# Editing a minibinder against DinB

The target was the bacterial damage-inducible protein DinB.

Target sequence: MTKDQITLLYDYNYWANARVLKAATNVSREQFAAPARLSQGSLRGALAHTLGTEIVWRLRFQEGISVSTLPPESDFPTLDALQARWAEEERTMRGYLASLGDEALTAKLTYKNTKGMPFENVLWHLLVHVVNHGTQFRGEAAVALTEYGQSPGDLDLLAFLRARA

Starting minibinder: MISKKEYLKELRKIMKKLYKIEKEFKKASKKNKKGKIKKLLKEVKKLKKELKRLVKKYGGKSDGSRYMMADIEKLMKEIKKVLKKR

Folding the sequences together gives this model.
């Protein structure tokens, strides 16, 4: 996996995030926080979990800090707060990715999971894991958004790749 | 103000202290050693102040300091809950 390939994957990640967030602007404040049949309990919960995972992994990658607490859903009382924080995360993560060389991608990263257990994995595997995790929870968000009449439409990687072509 | 490199080095030292306190708390909680648990609360409160001083020396929060503070506050809450048990 090269830096250019990882960068393309994160371009997709942010494109998909943007589609979900755009759709979310059309739900009511009540719908945003309402209980839903999702693993994270609500549309807000799914989005907060997705963003929180991006932040926590970047802390491990960029700062060497492993935390056990994901940002709580209460950090994002409004969609505007969540969008602002995600824009900052995107900028910071793009700066980190730009700092990488191809050699760093094959190196191992030592970190702790949220239960404090130590792990070591190849960096590019973990970078891919973050985007894959995002796909899972964007799917959950899309279910809630569709129920509210605000489907984000196509989130497919191929749709992104074809639009770039 | 201190450099980003020195800031991150100090932040990682605080992280290691936090892990040690968490480990000791789990051990002391299982053995119901309330005296030790009270001492650990004092240690985590001191660590919270240390983190605040570091943030001031750096001239601002980072994501690492923000979410480590959240971990510290969660641990403090858990310790206080155990100390309130009947």
């Amino acid at each position: 996996m090269t830096k250019d390939q990882i960068t393309l994957l994160y371009d997709y990640n942010y494109w998909a995030n943007a589609r979900v967030l755009k759709a979310a602007t059309n739900v009511s404040r009540e719908q945003f926080a309402a209980p839903a049949r999702l693993s994270q309990g609500s549309l807000r919960g799914a989005l907060a979990h997705t963003l929180g995972t991006e932040i926590v992994w970047r802390l491990r990658f960029q700062e060497g800090i492993s935390v056990s607490t994901l940002p709580p859903e209460s950090d994002f009382p409004t969609l505007d707060a969540l969008q602002a924080r995600w824009a900052e995360e995107e900028r910071t993560m793009r700066g980190y990715l730009a700092s990488l060389g191809d050699e760093a991608l094959t190196a191992k990263l030592t970190y702790k999971n949220t239960k404090g257990m130590p792990f070591e994995n190849v960096l590019w595997h973990l970078l891919v894991h973050v985007v894959n995790h995002g796909t899972q929870f964007r799917g959950e968000a899309a279910v809630a958004l569709t129920e509210y009449g605000q489907s984000p439409g196509d989130l497919d990687l191929l749709a992104f790749l074809r639009a770039r072509a | 103000m201190i450099s980003k490199k020195e800031y991150l080095k100090e932040l990682r030292k605080i992280m290691k202290k936090l892990y040690k306190i968490e480990k000791e708390f789990k051990k002391a909680s299982k053995k119901n050693k309330k005296g030790k648990i009270k001492k650990l609360l004092k240690e985590v409160k001191k660590l919270k102040k240390e983190l605040k001083r570091l943030v001031k020396k750096y001239g601002g929060k980072s994501d690492g300091s923000r979410y480590m503070m959240a971990d510290i506050e969660k641990l403090m809450k858990e310790i206080k809950k155990v100390l309130k048990k009947r």

Every structure and binding outcome described here came from computation, not from experiment.

Variant 1. The bottom line on M15L+D63E was far poorer predicted binding than the starting design, which served as the first template (the best design so far, on which each variant was built). Binder M15, in helix 1, had rested against I65 and S66 in a target loop. Binder D63, in helix 3, had formed salt bridges with target R58 and R85 and touched L59. The edits swapped a flexible side chain for a branched one and lengthened an acid by one carbon. The variant could not be placed reliably on the target, so there were no new contacts to read, and this pair alone could not show which edit was responsible. Neither was kept.

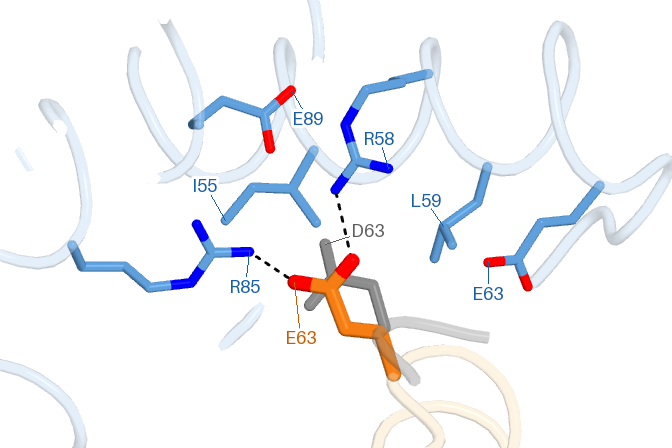
Binder edit D63E near target R58, L59 and R85, with the old side chain in gray, the new one in orange and target residues in blue. Each close-up shows one of several predicted models, with close polar atoms joined by dashes; the text counts only contacts that most of the models share.

Variant 2. According to the structural model, Y19F+M68L increased binding to the target. In helix 1, binder Y19 had hydrogen-bonded to the backbone of target S66 and leaned against K112. Phenylalanine lacks the hydroxyl and lost that bond, but its ring lay against both residues. In helix 3, binder M68 had contacted target I65, whereas leucine only grazed target V67. The hydrogen bond was evidently dispensable in this combination, perhaps because a hydroxyl must shed water to form one and so gains little overall. Neither edit could be credited individually, and both entered the template.

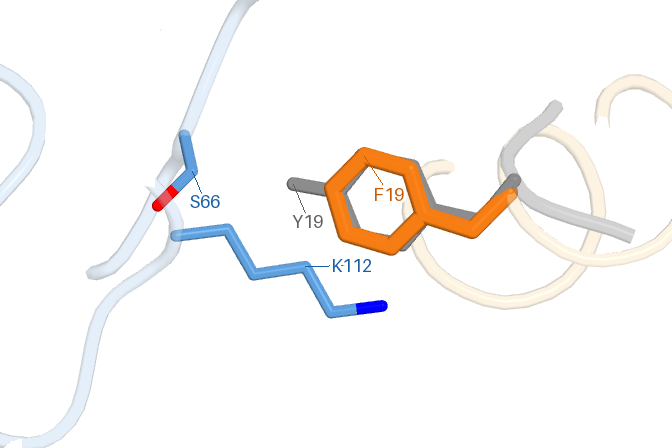
Binder edit Y19F beside target S66 and K112.

Variant 3. Binding-wise, the L68Q variant was predicted to be severely impaired. Binder L68 had made only glancing contact with target V67, and glutamine brushed both I65 and V67, so the contacts did little to explain the size of the loss. Methionine and leucine, the earlier occupants, are both nonpolar, and a polar amide may have been a poor neighbour for these greasy target side chains. The template kept L68.

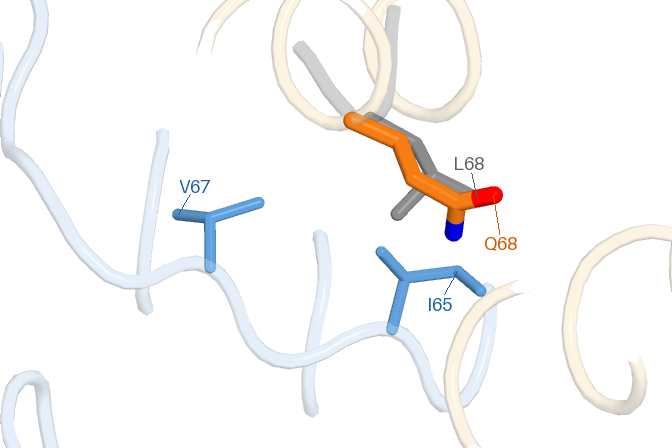
Binder edit L68Q near target I65 and V67.

Variant 4. R12Y was worth a look, because it greatly weakened modelled binding. From helix 1, binder R12 had hydrogen-bonded to the backbone of target E63. Tyrosine lost that bond and merely skimmed target G64 and I65. Arginine carries several hydrogen-bond donors at the end of a long, flexible chain, and a rigid ring probably could not reproduce that reach. R12 stayed.

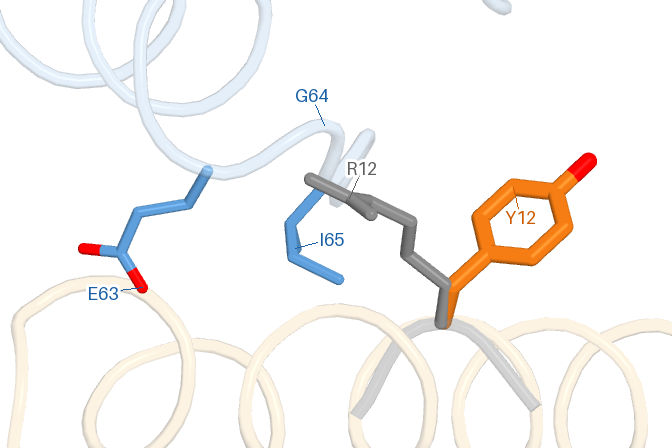
Binder edit R12Y near target E63, G64 and I65.

Variant 5. For G64K, the bottom line was much poorer predicted binding. Binder G64, in helix 3, had used its backbone to hydrogen-bond to target E63. A lysine might have seemed a natural partner for that glutamate, but the model found no trustworthy arrangement of the complex. Glycine lets a backbone approach another surface very closely, so a plausible inference was that the long side chain had no room. The edit was dropped.

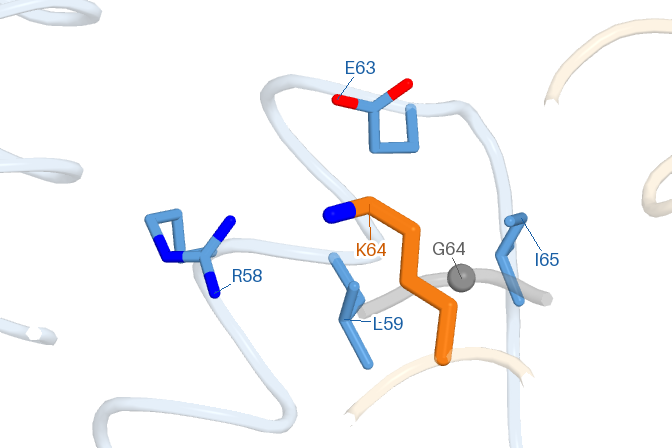
Binder edit G64K near target R58, L59, E63 and I65.

Variant 6. In the structural model, D63N+G64H sharply decreased binding. Asparagine preserved the approximate shape of binder D63 but removed the charge that had paired with target R58 and R85. Histidine put a ring where binder G64 had approached target E63. No dependable binding geometry emerged, and either lost charge or added bulk could have been the cause. The template was unchanged.

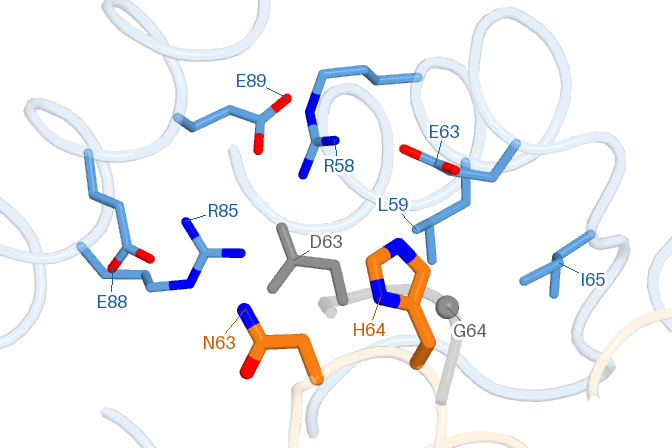
Binder edits D63N+G64H near target R58, L59, E63, I65 and R85.

Variant 7. In binding terms, the G64I variant was predicted to be badly impaired. Isoleucine settled against target L59 and I65, replacing the glycine's backbone hydrogen bond to target E63. Elsewhere, binder R12 gained contact with I65 and binder R66 formed a salt bridge with target D75, but binder D63 lost both its salt bridge to R58 and its contact with L59. The branched side chain seemed to have made its hydrophobic contacts by displacing its neighbour, a reminder to inspect the residues around an edit too. It was not retained.

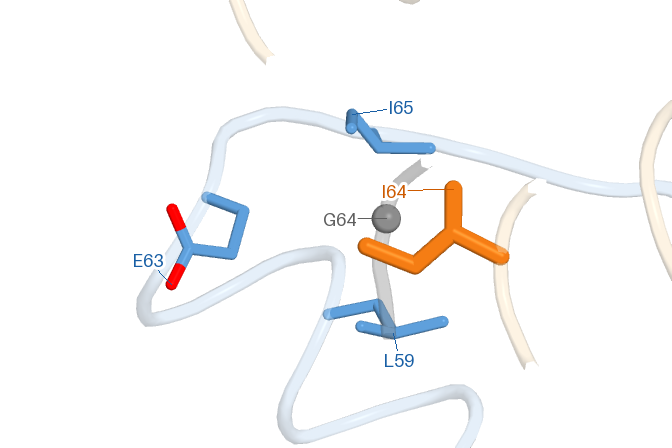
Binder edit G64I beside target L59, E63 and I65.

Variant 8. D63E on its own merited a look, because it strongly impaired computed binding. Like the aspartate, the binder's new glutamate formed salt bridges with target R58 and R85, touched L59 and lay near the negatively charged E89. These nearly identical contacts did not account for the loss, although the extra carbon may have strained a tight fit. The result suggested that D63E could have been enough to spoil variant 1, leaving the effect of M15L unknown. D63 remained.

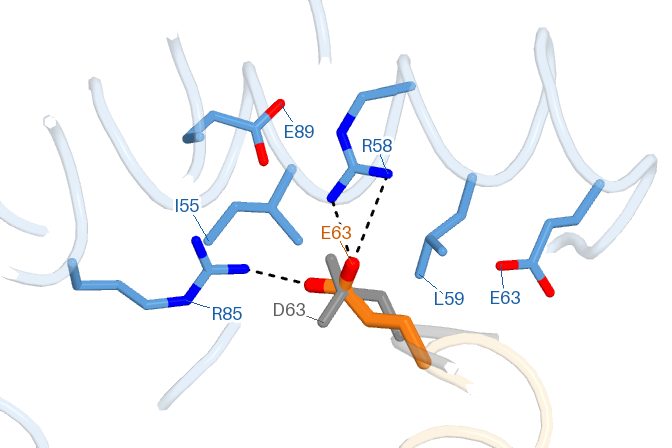
Binder edit D63E among target R58, L59, R85 and E89.

Variant 9. The bottom line on G64S was that predicted binding was essentially unaffected. Serine hydrogen-bonded to target E63, as the glycine backbone had, and also touched I65. Binder R66 gained a salt bridge with target D75, while binder L11 lost contact with I65 and binder Y67 with L59. Set beside lysine and isoleucine, serine suggested that this position could accept a small side chain, at least one able to keep a bond to the target glutamate. With no clear gain, the template kept G64.

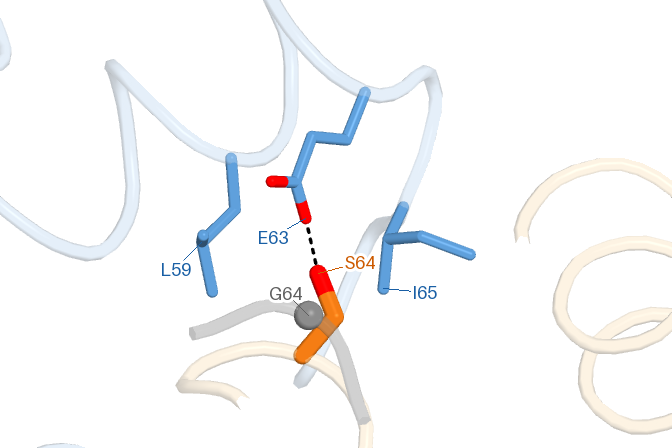
Binder edit G64S near target L59, E63 and I65.

Variant 10. According to the model, Y67F increased binding to the target. Binder Y67, in helix 3, had sat against a hydrophobic patch formed by target I55 and L59 from a helix and V67 and P71 from the adjoining loop. Phenylalanine preserved those contacts and also reached target V56. The tyrosine hydroxyl had shown no hydrogen bond to the target, so removing it probably spared the cost of placing an unpaired polar group in nonpolar surroundings. Y67F joined the template.

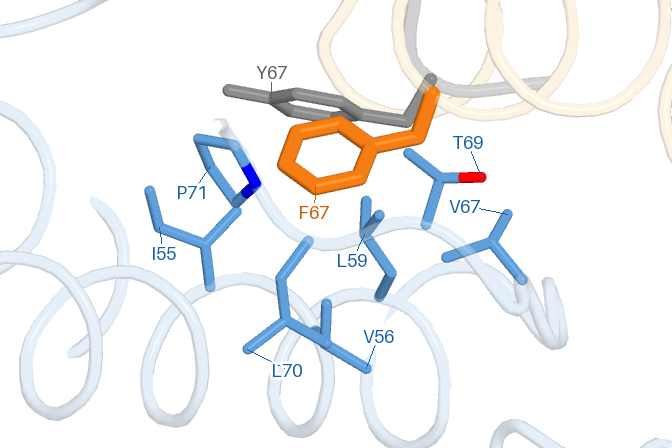
Binder edit Y67F with target I55, V56, L59, V67 and P71.

Variant 11. Binding-wise, the D71S variant was computed to be heavily impaired. Binder D71, in helix 3, had lain against target V67 and S68 and hydrogen-bonded to both the backbones and the side chains of S68 and T69. Serine kept only a bond to S68. New contacts from binder F19 to target G116 and from binder E22 to S68 did not compensate. A carboxylate can accept hydrogen bonds from several directions, which likely let it hold this loop in a way that a short hydroxyl side chain could not. D71 was kept.

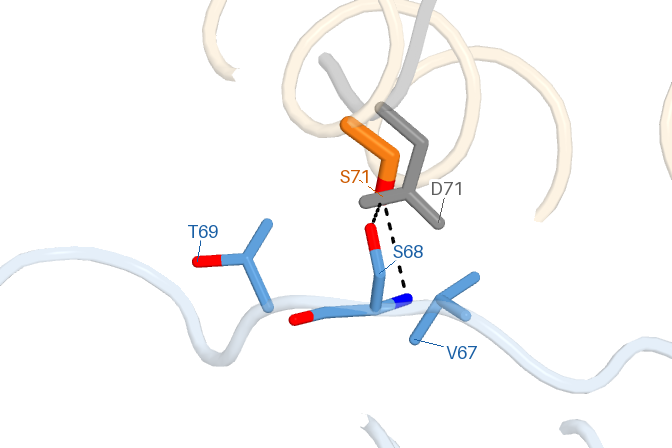
Binder edit D71S beside target V67, S68 and T69.

Variant 12. G64A+D71S deserved a look, because it impaired predicted binding. Alanine at binder position 64 touched target I65 but lost the hydrogen bond to E63, and binder L11 slipped off I65. The binder's new S71 lay against target S68 and bonded to its backbone and side chain, again leaving T69 without a bond. The loss was milder than with D71S alone, so alanine may have softened it, consistent with small residues fitting at position 64. G64A was never tried by itself, however, and neither edit was carried forward.

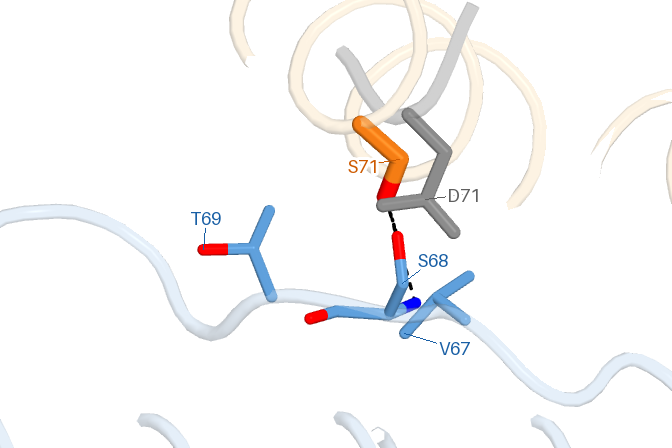
Binder edit D71S, from the G64A+D71S variant, beside target V67, S68 and T69.

Variant 13. For F67L, the bottom line was improved predicted binding. Binder F67 had reached target I55, V56, L59, V67 and P71, while leucine touched only V67 and P71. Those contacts alone did not explain the gain. Leucine is still nonpolar but is smaller and well suited to helices, and it may have let helix 3 sit more comfortably. In keeping with that idea, binder D63 now touched target I55, and binder A70 rested on target T69. F67L went into the template.

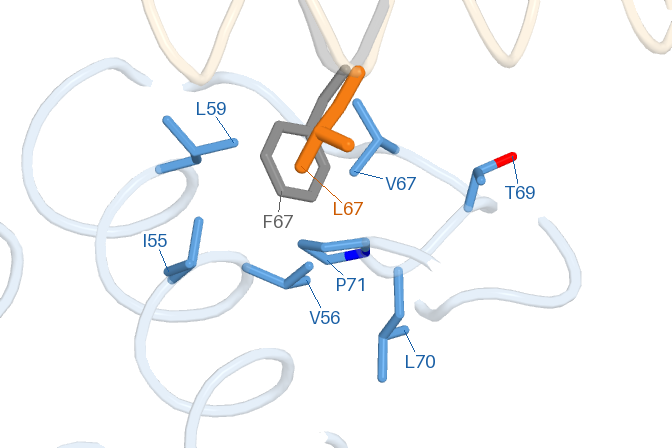
Binder edit F67L with target I55, V56, L59, V67 and P71.

Variant 14. The structural model indicated that L67Y+A70Q decreased binding. Tyrosine at binder position 67 regained target I55 and L59 and kept P71, but lost V67. Further along helix 3, binder A70 had contacted target T69, whereas glutamine only brushed P71, P72 and D75. Binder S62 and G64 gained hydrogen bonds to target E63, but binder D63 lost contact with I55 and L59, and binder R12 with I65. The loss agreed with the earlier preference for leucine and phenylalanine over tyrosine, although the share due to A70Q could not be separated. Both edits were discarded.

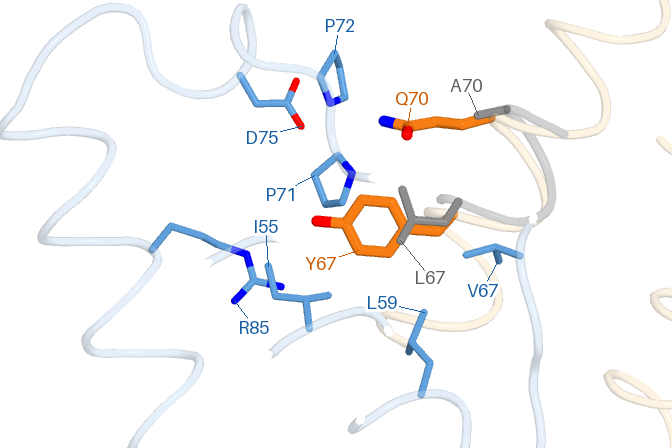
Binder edits L67Y+A70Q near target I55, L59, V67, P71, P72 and D75.

Variant 15. As for binding, the K26E variant was predicted to be about unchanged. Binder K26, in helix 1, had only grazed target K115, and glutamate made no consistent contact with the target. Replacing a like charge with an opposite one might have been expected to help, but flexible side chains at the rim of an interface are screened by water and probably mattered little here. The template kept K26.

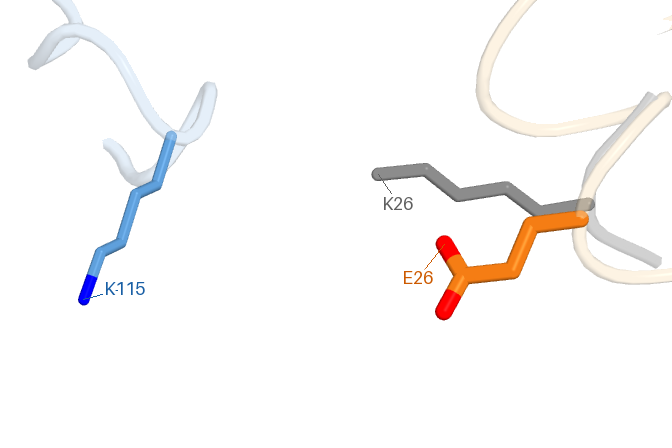
Binder edit K26E near target K115.

The best design overall was variant 13, which differed from the start by Y19F+Y67L+M68L. Its predicted binding was far better than that of the starting design, and its interface was modelled with confidence.

Final minibinder: MISKKEYLKELRKIMKKLFKIEKEFKKASKKNKKGKIKKLLKEVKKLKKELKRLVKKYGGKSDGSRLLMADIEKLMKEIKKVLKKR

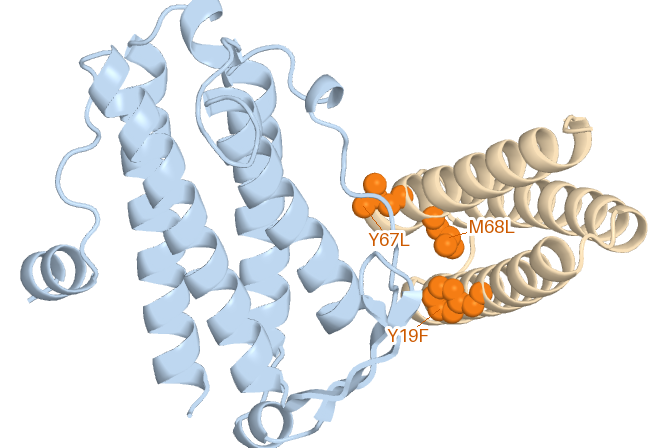
The final complex, with the target in pale blue, the binder in pale orange and the side chains that differ from the start as orange spheres.

The predictions favored a binder that held the target's G64 to P71 loop and the helix before it with precisely placed polar groups and modest hydrophobic side chains. The polar anchors were binder R12, bonded to the backbone of target E63; binder D63, paired with target R58 and R85; and binder D71, bonded to target S68 and T69. Tyrosine, glutamate and serine, respectively, were costly replacements. Binder position 64 needed to stay small, with glycine and serine performing alike.

Around those anchors, the predictions favored nonpolar residues. At binder position 67, facing target V67 and P71, leucine outdid phenylalanine, which outdid tyrosine. Binder F19 and L68 were favored as a pair. Binder L8, L11, M15 and A70 completed the interface against target E63, I65, S66 and T69, though none was tested in isolation. The changes to avoid were bulk at binder position 64, a polar amide at 68, a longer acid at 63 and loss of the carboxylate at 71, while reversing the charge at the rim position 26 offered no predicted benefit.